Engineer: An aspartate on a helix of the target, a MIP18 family-like domain-containing protein from a Euryarchaeota archaeon, puts a negative charge beside a hydrophobic patch. The binder is a nanobody, numbered sequentially along its chain.

Target: MKEAHRLLRDRTDPHGYPIRSEDILKSIVITDEGGVSLRVRPRMPHCPCCLFDLSLLSKEFLSSDAIKSVEILVVEIPGASDWNNALSISSSGL

Starting binder: QLQLVESGGGLVQPGGSLRLSCEASGFISSNRFDYWYRQAPGKQRELVAFISSSGYTYYADSVKGRFTISRDNAKNTVYLQMNSLRPEDTAIYYCVTGLAYPGGLDMYWGKGTPVTVSS

Modelled complex:
Amino acid sequence: MKEAHRLLRDRTDPHGYPIRSEDILKSIVITDEGGVSLRVRPRMPHCPCCLFDLSLLSKEFLSSDAIKSVEILVVEIPGASDWNNALSISSSGL
Amino acid sequence: QLQLVESGGGLVQPGGSLRLSCEASGFISSNRFDYWYRQAPGKQRELVAFISSSGYTYYADSVKGRFTISRDNAKNTVYLQMNSLRPEDTAIYYCVTGLAYPGGLDMYWGKGTPVTVSS
């Protein structure tokens, strides 16, 4: 459980903003089964590097033995459903 | 692999218009994001316009009202209509596609097409 918080602790988005900031990380839920669920508002909602970085974050979470599943949902921006569909496809092979 | 080829760049006088095209070849999924970036000499690359898979668009403030991004899915081509061109629009213009696939997400860049706005 602390592994998810450790992976976020010093992480910044591609523009140097801390991903744990309340402007970006809107919620985190960690289950006893090793599930991690994030709701994220990208600081730069139209930037492709931010979308790519969220896909990398999913891979980094799943590289830990303690984390069994990851869901990253983009919220609060226009076009969030398009981002979420892309992230869902991206994570489906992990 | 996805390959992107831009065309339509060139030399134009201030106030003129150009239409850039970006044709994609290779495998494409329905969940794609398409962008135009530009880079002027000595400057950092900047986002100009973006269009999402559902057709949501965004424009940089410097080009709003002058530039229009569009996509023709049947031709696998993304366009940038550039009107009322100014010398500060001079740059190499790149098309970019973000493409999600099981196991990852990749960003593909075209080679760039130069645009020069000069009297």

How do they meet?

Analyst: All the structures and outcomes here are computed predictions, not measurements. That aspartate, Asp82, accepts hydrogen bonds from the binder's CDR2 residues Ser52, Ser53 and Ser54. Binder aromatics cover target His46, Pro48 and Trp83, while CDR3 reaches target Leu51, Phe52 and Ser90.

Engineer: What does Y35L/Y56H do?

Analyst: It is predicted to bind worse, so the start remains the running best. In CDR1, Leu35 still meets target Pro48, but His56 in CDR2 leaves target Pro78 to binder Tyr58. Binder Phe33 also loses some packing, and Ser53 its hydrogen bond to target Asp82. Either mutation could be responsible.

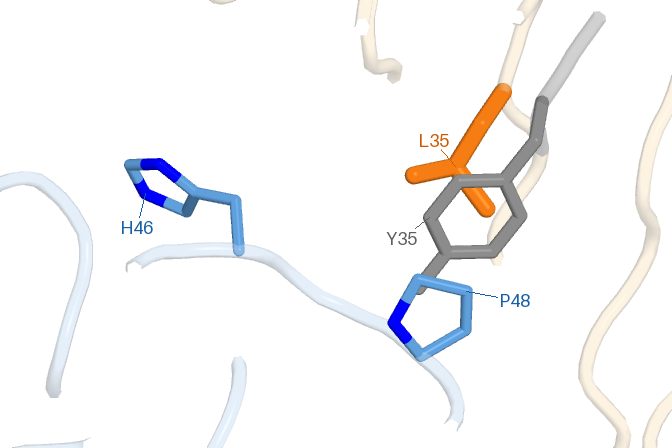
Y35L is shown with the old side chain gray, the new one orange, and target His46 and Pro48 blue. Dashes in these pictures mark polar contacts in a single prediction; the description keeps to bonds found in a majority of the models.

Engineer: And G98L, in CDR3?

Analyst: A predicted gain, and it becomes the running best. Glycine makes no lasting contact, whereas leucine reaches target Pro48 and Leu51. It probably fills empty space against this hydrophobic surface.

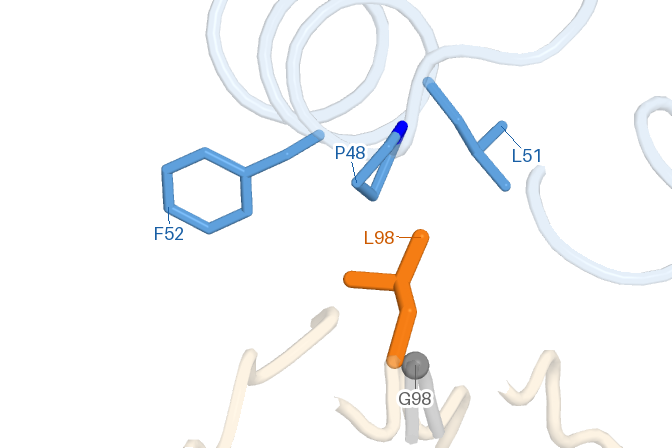
G98L appears beside target Pro48, Leu51 and Phe52.

Engineer: How about S54I/Y101H?

Analyst: That pair is a predicted loss and is dropped. Binder position 101 only grazes target Ile89 and Ser90 either way, but Ile54 replaces a hydrogen bond to target Asp82 with nonpolar contact. Depriving a carboxylate of a donor is the likelier cost, though the mutations aren't separated.

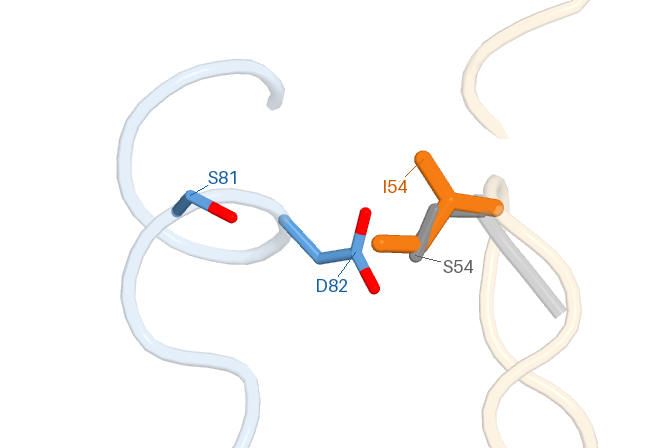
S54I is shown with target Ser81 and Asp82.

Engineer: What happens with S52T/L105I?

Analyst: Predicted binding is about the same, so neither is kept. Thr52 retains a hydroxyl and the hydrogen bond to target Asp82. In CDR3, Ile105 touches target Leu51, Phe52, Ser55 and Ser90, just as leucine does.

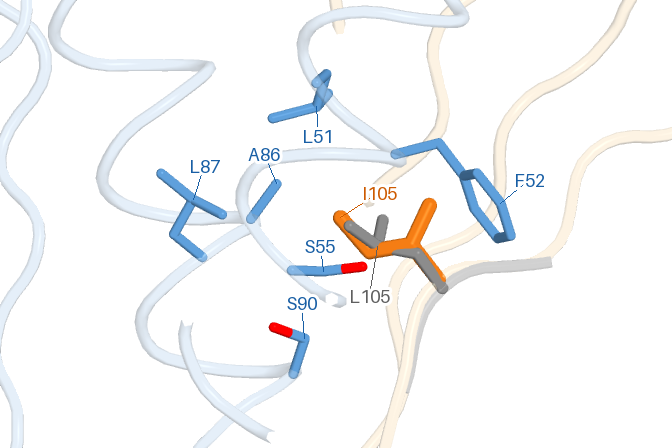
L105I sits among target Leu51, Phe52, Ser55, Ala86, Leu87 and Ser90.

Engineer: And Y35W?

Analyst: No real predicted change, and tyrosine stays. Tryptophan keeps target Pro48, adds Cys47 and hydrogen-bonds to the His46 backbone. However, binder Leu47 loses target His46, and binder Leu98 loses Pro48, which may cancel the benefit.

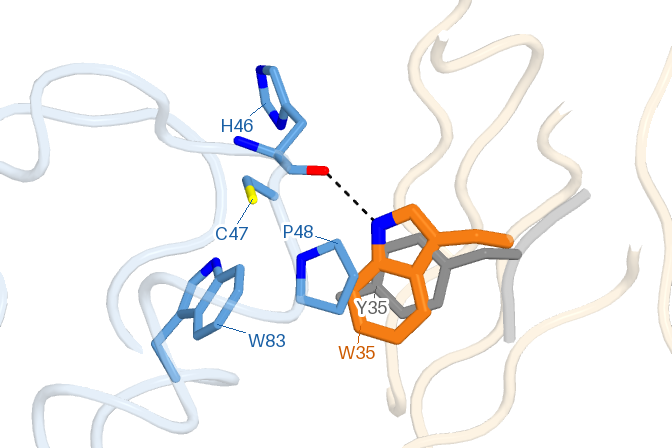
Y35W is drawn with target His46, Cys47, Pro48 and Trp83.

Engineer: What about L105M?

Analyst: This variant is predicted to bind better and is carried forward. Methionine keeps leucine's contacts and adds target Ala86 and Leu87, while binder Leu98 picks up target Phe52. A longer, flexible chain seems to fit between these helices better than branched leucine or isoleucine.

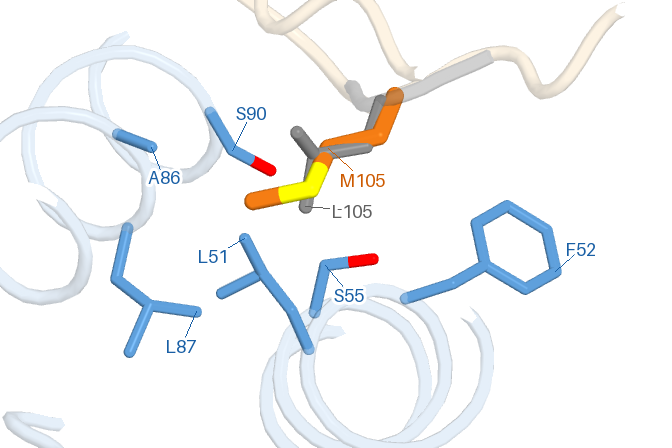
L105M is shown amid target Leu51, Phe52, Ser55, Ala86, Leu87 and Ser90.

Engineer: How does N31Y fare, in CDR1?

Analyst: It comes out level in the predictions and isn't adopted. Tyrosine preserves asparagine's contacts with target Asn85 and Ile89, adding Ala86 and hydrogen bonds to Asp82. Meanwhile binder Ser53 loses its bond to that aspartate, and binder Tyr56 leaves target Pro78, so it looks like a trade.

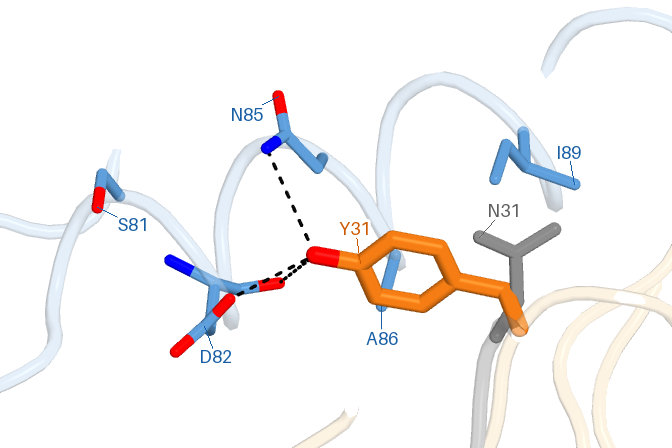
N31Y appears with target Asp82, Asn85, Ala86 and Ile89.

Engineer: And L98I?

Analyst: It is predicted to bind worse, so leucine stays. Isoleucine holds target Pro48 and Leu51 but misses Phe52, and binder Asn31 loses its hydrogen bond to target Asn85. Both isomers are hydrophobic, so shape probably matters: isoleucine branches closer to the backbone.

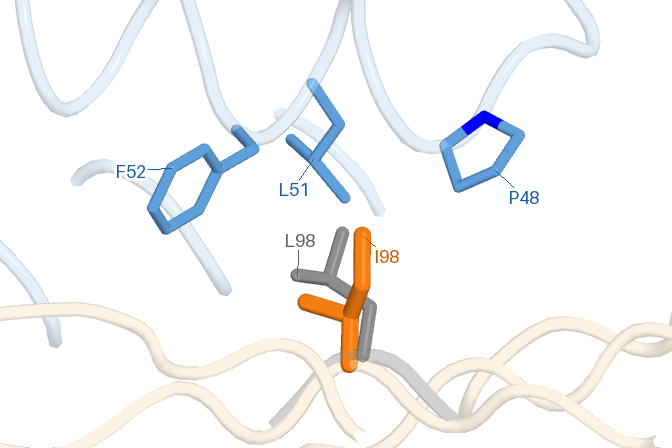
L98I is drawn against target Pro48, Leu51 and Phe52.

Engineer: What does Y101A do?

Analyst: Predicted binding hardly moves, and the running best stands. Either side chain merely brushes target Ile89 and Ser90, suggesting that this CDR3 ring contributes little.

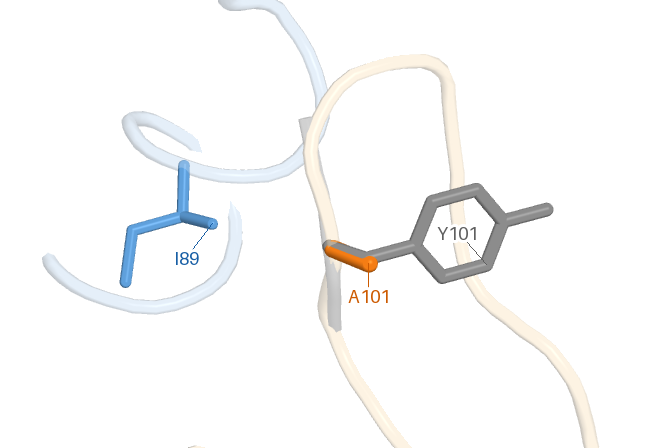
Y101A is shown near target Ile89.

Engineer: What about N31Y/S52N?

Analyst: The prediction is a tie, so both are left behind. Tyr31 again adds contacts with target Asp82 and Ala86, and binder Ser53 again loses its hydrogen bond. Asn52 bonds to the aspartate as serine does, so an amide can apparently stand in for the hydroxyl.

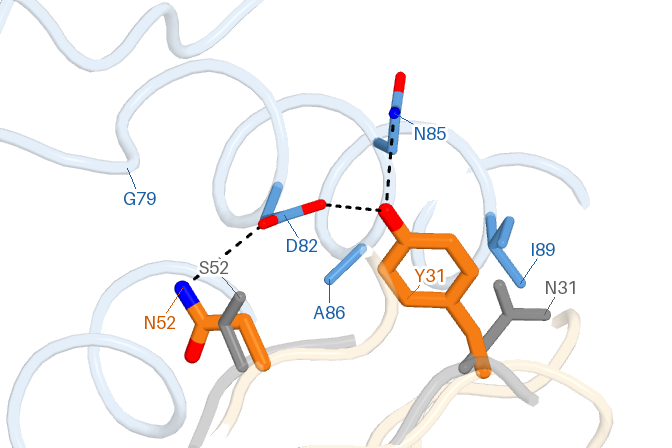
N31Y/S52N appears with target Gly79, Asp82, Asn85, Ala86 and Ile89.

Engineer: And F50I/Y58H, both in CDR2?

Analyst: Together they give a predicted gain and form the new running best. Both original rings rest against target His46. His58 maintains that contact, while Ile50 only skims it. The contacts don't explain the gain, and neither mutation can be credited alone.

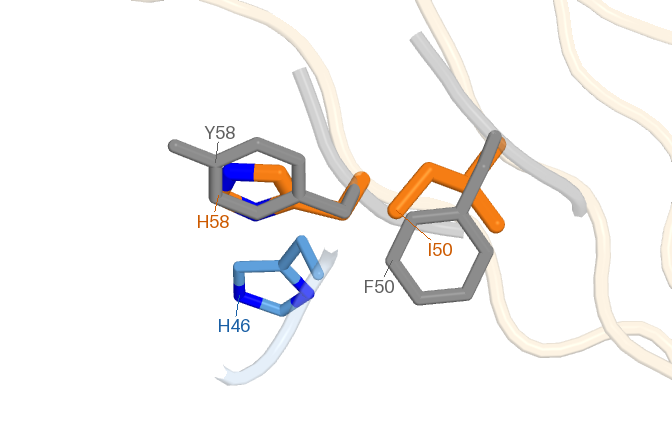
F50I/Y58H is shown around target His46.

Engineer: How does P102W/G103Q fare, in CDR3?

Analyst: A predicted loss, so it is set aside. Trp102 exchanges proline's contact with target Ile89 for Ser92 and Gly93. Gln103 keeps the backbone hydrogen bonds to target Lys59 and Ser90, and adds Gly93 and Leu94. Reaching the end of the target chain may not compensate for losing proline's packing or rigidity.

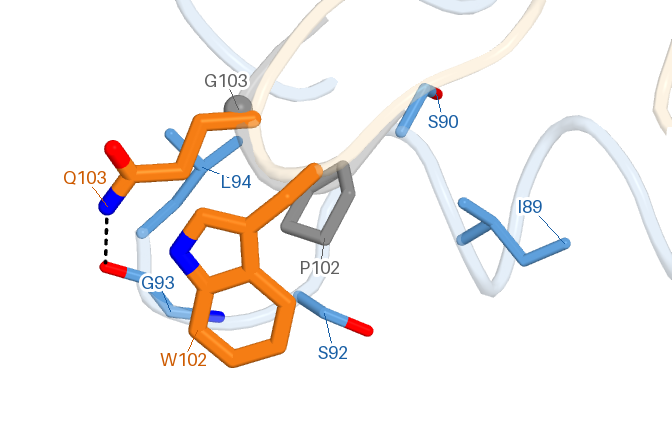
P102W/G103Q is drawn with target Ile89, Ser90, Ser92, Gly93 and Leu94.

Engineer: And G103Q alone?

Analyst: It is predicted to bind about as well as the running best, which keeps glycine. Glutamine gains a hydrogen bond to target Gly93, but the backbone bond to Ser90 goes. That points to Trp102, alone or in combination, as the source of the previous loss.

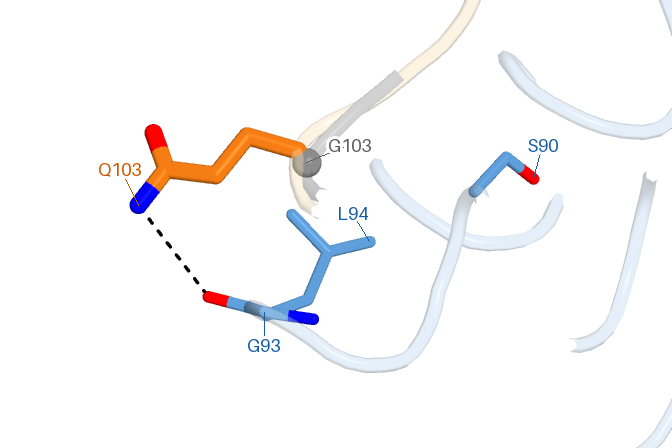
G103Q appears beside target Ser90, Gly93 and Leu94.

Engineer: What about Y56N?

Analyst: Little predicted difference, and it isn't kept. Asparagine gives up the ring's packing against target His46 and Pro78 and scarcely reaches Asp82. That packing therefore seems dispensable here.

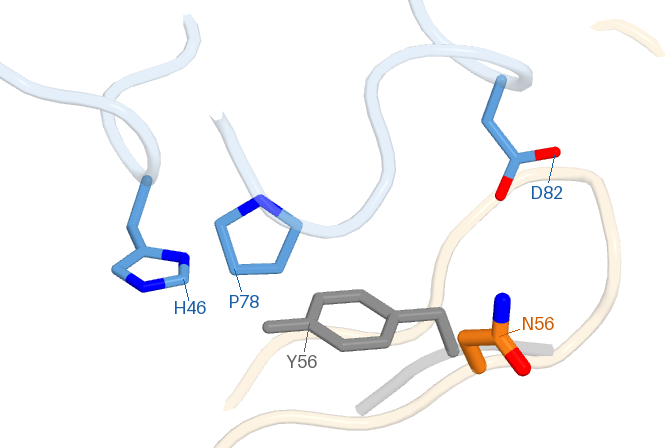
Y56N is shown with target His46, Pro78 and Asp82.

Engineer: What happens with S52N/S53P?

Analyst: The pair is predicted to bind better, and both join the running best. Asn52 preserves the hydrogen bond to target Asp82, while Pro53 swaps serine's bond for packing against it. Proline may stiffen CDR2 in a suitable shape. S52N looks neutral in the earlier pairing, but S53P never appears alone, so the credit stays shared.

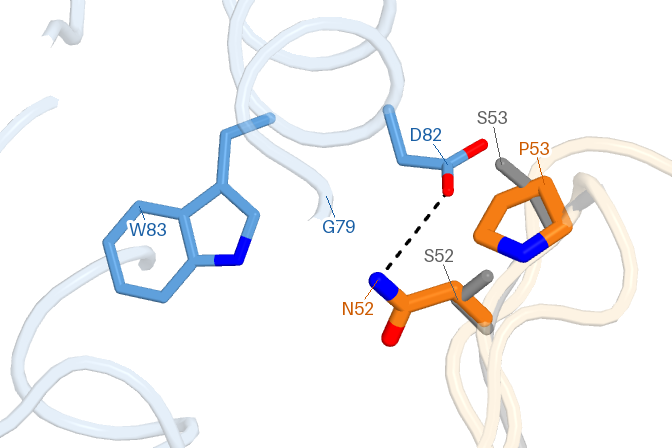
S52N/S53P is drawn beside target Gly79, Asp82 and Trp83.

Engineer: And Y35F/Y56F?

Analyst: Removing both hydroxyls brings a predicted loss, so the tyrosines remain. Phe35 still meets target Pro48, and Phe56 keeps target Pro78 while adding His46, leaving no clear cause in the contacts. Since Y56N is tolerated, position 35 is the likelier source.

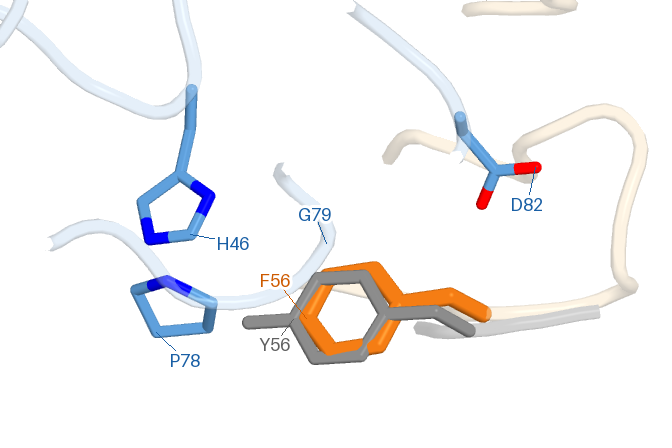
Y56F appears with target His46, Pro78, Gly79 and Asp82.

Engineer: Which design is best overall?

Analyst: The one carrying F50I/S52N/S53P/Y58H/G98L/L105M. It is predicted to bind far better than the start, with a confidently modelled interface in which binder His58 also hydrogen-bonds to target His46.

Final binder: QLQLVESGGGLVQPGGSLRLSCEASGFISSNRFDYWYRQAPGKQRELVAIINPSGYTHYADSVKGRFTISRDNAKNTVYLQMNSLRPEDTAIYYCVTLLAYPGGMDMYWGKGTPVTVSS

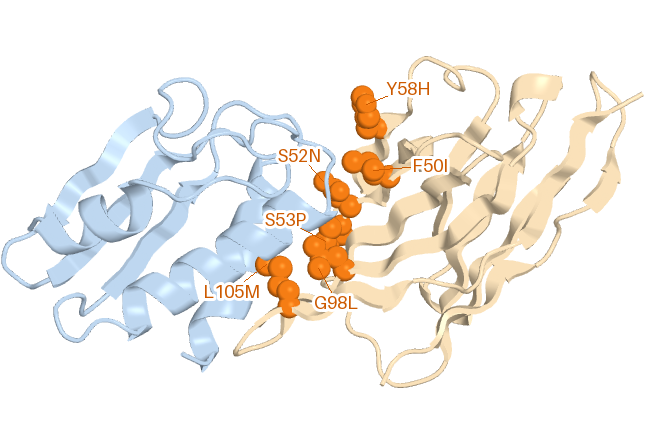
The whole complex shows the target in pale blue and the binder in pale orange, with side chains that differ from the start as orange spheres.

Engineer: So what does this target want from a binder?

Analyst: The predictions most clearly favor well-shaped hydrophobic side chains over target Leu51 and Phe52: leucine at binder position 98 and methionine at 105. Binder Phe33, Tyr35, Tyr37 and Met107 add to the cover from target Pro48 across to Trp83, while the backbone of binder Gly103 and Gly104 bonds to target Ser90.

Around target Asp82, they favor hydrogen-bond donors at binder positions 52 and 54, with proline between them. At target His46, they favor binder Ile50 and His58 as a pair. Binder positions 56 and 101 appear tolerant, and extra contacts from larger residues at 31, 35 or 103 bring no predicted gain.

The predictions argue against isoleucine at binder position 98. Less certainly, because these come in pairs, they also disfavor isoleucine at 54, tryptophan at 102, and leucine or phenylalanine at 35, where an aromatic ring with a polar group seems preferable.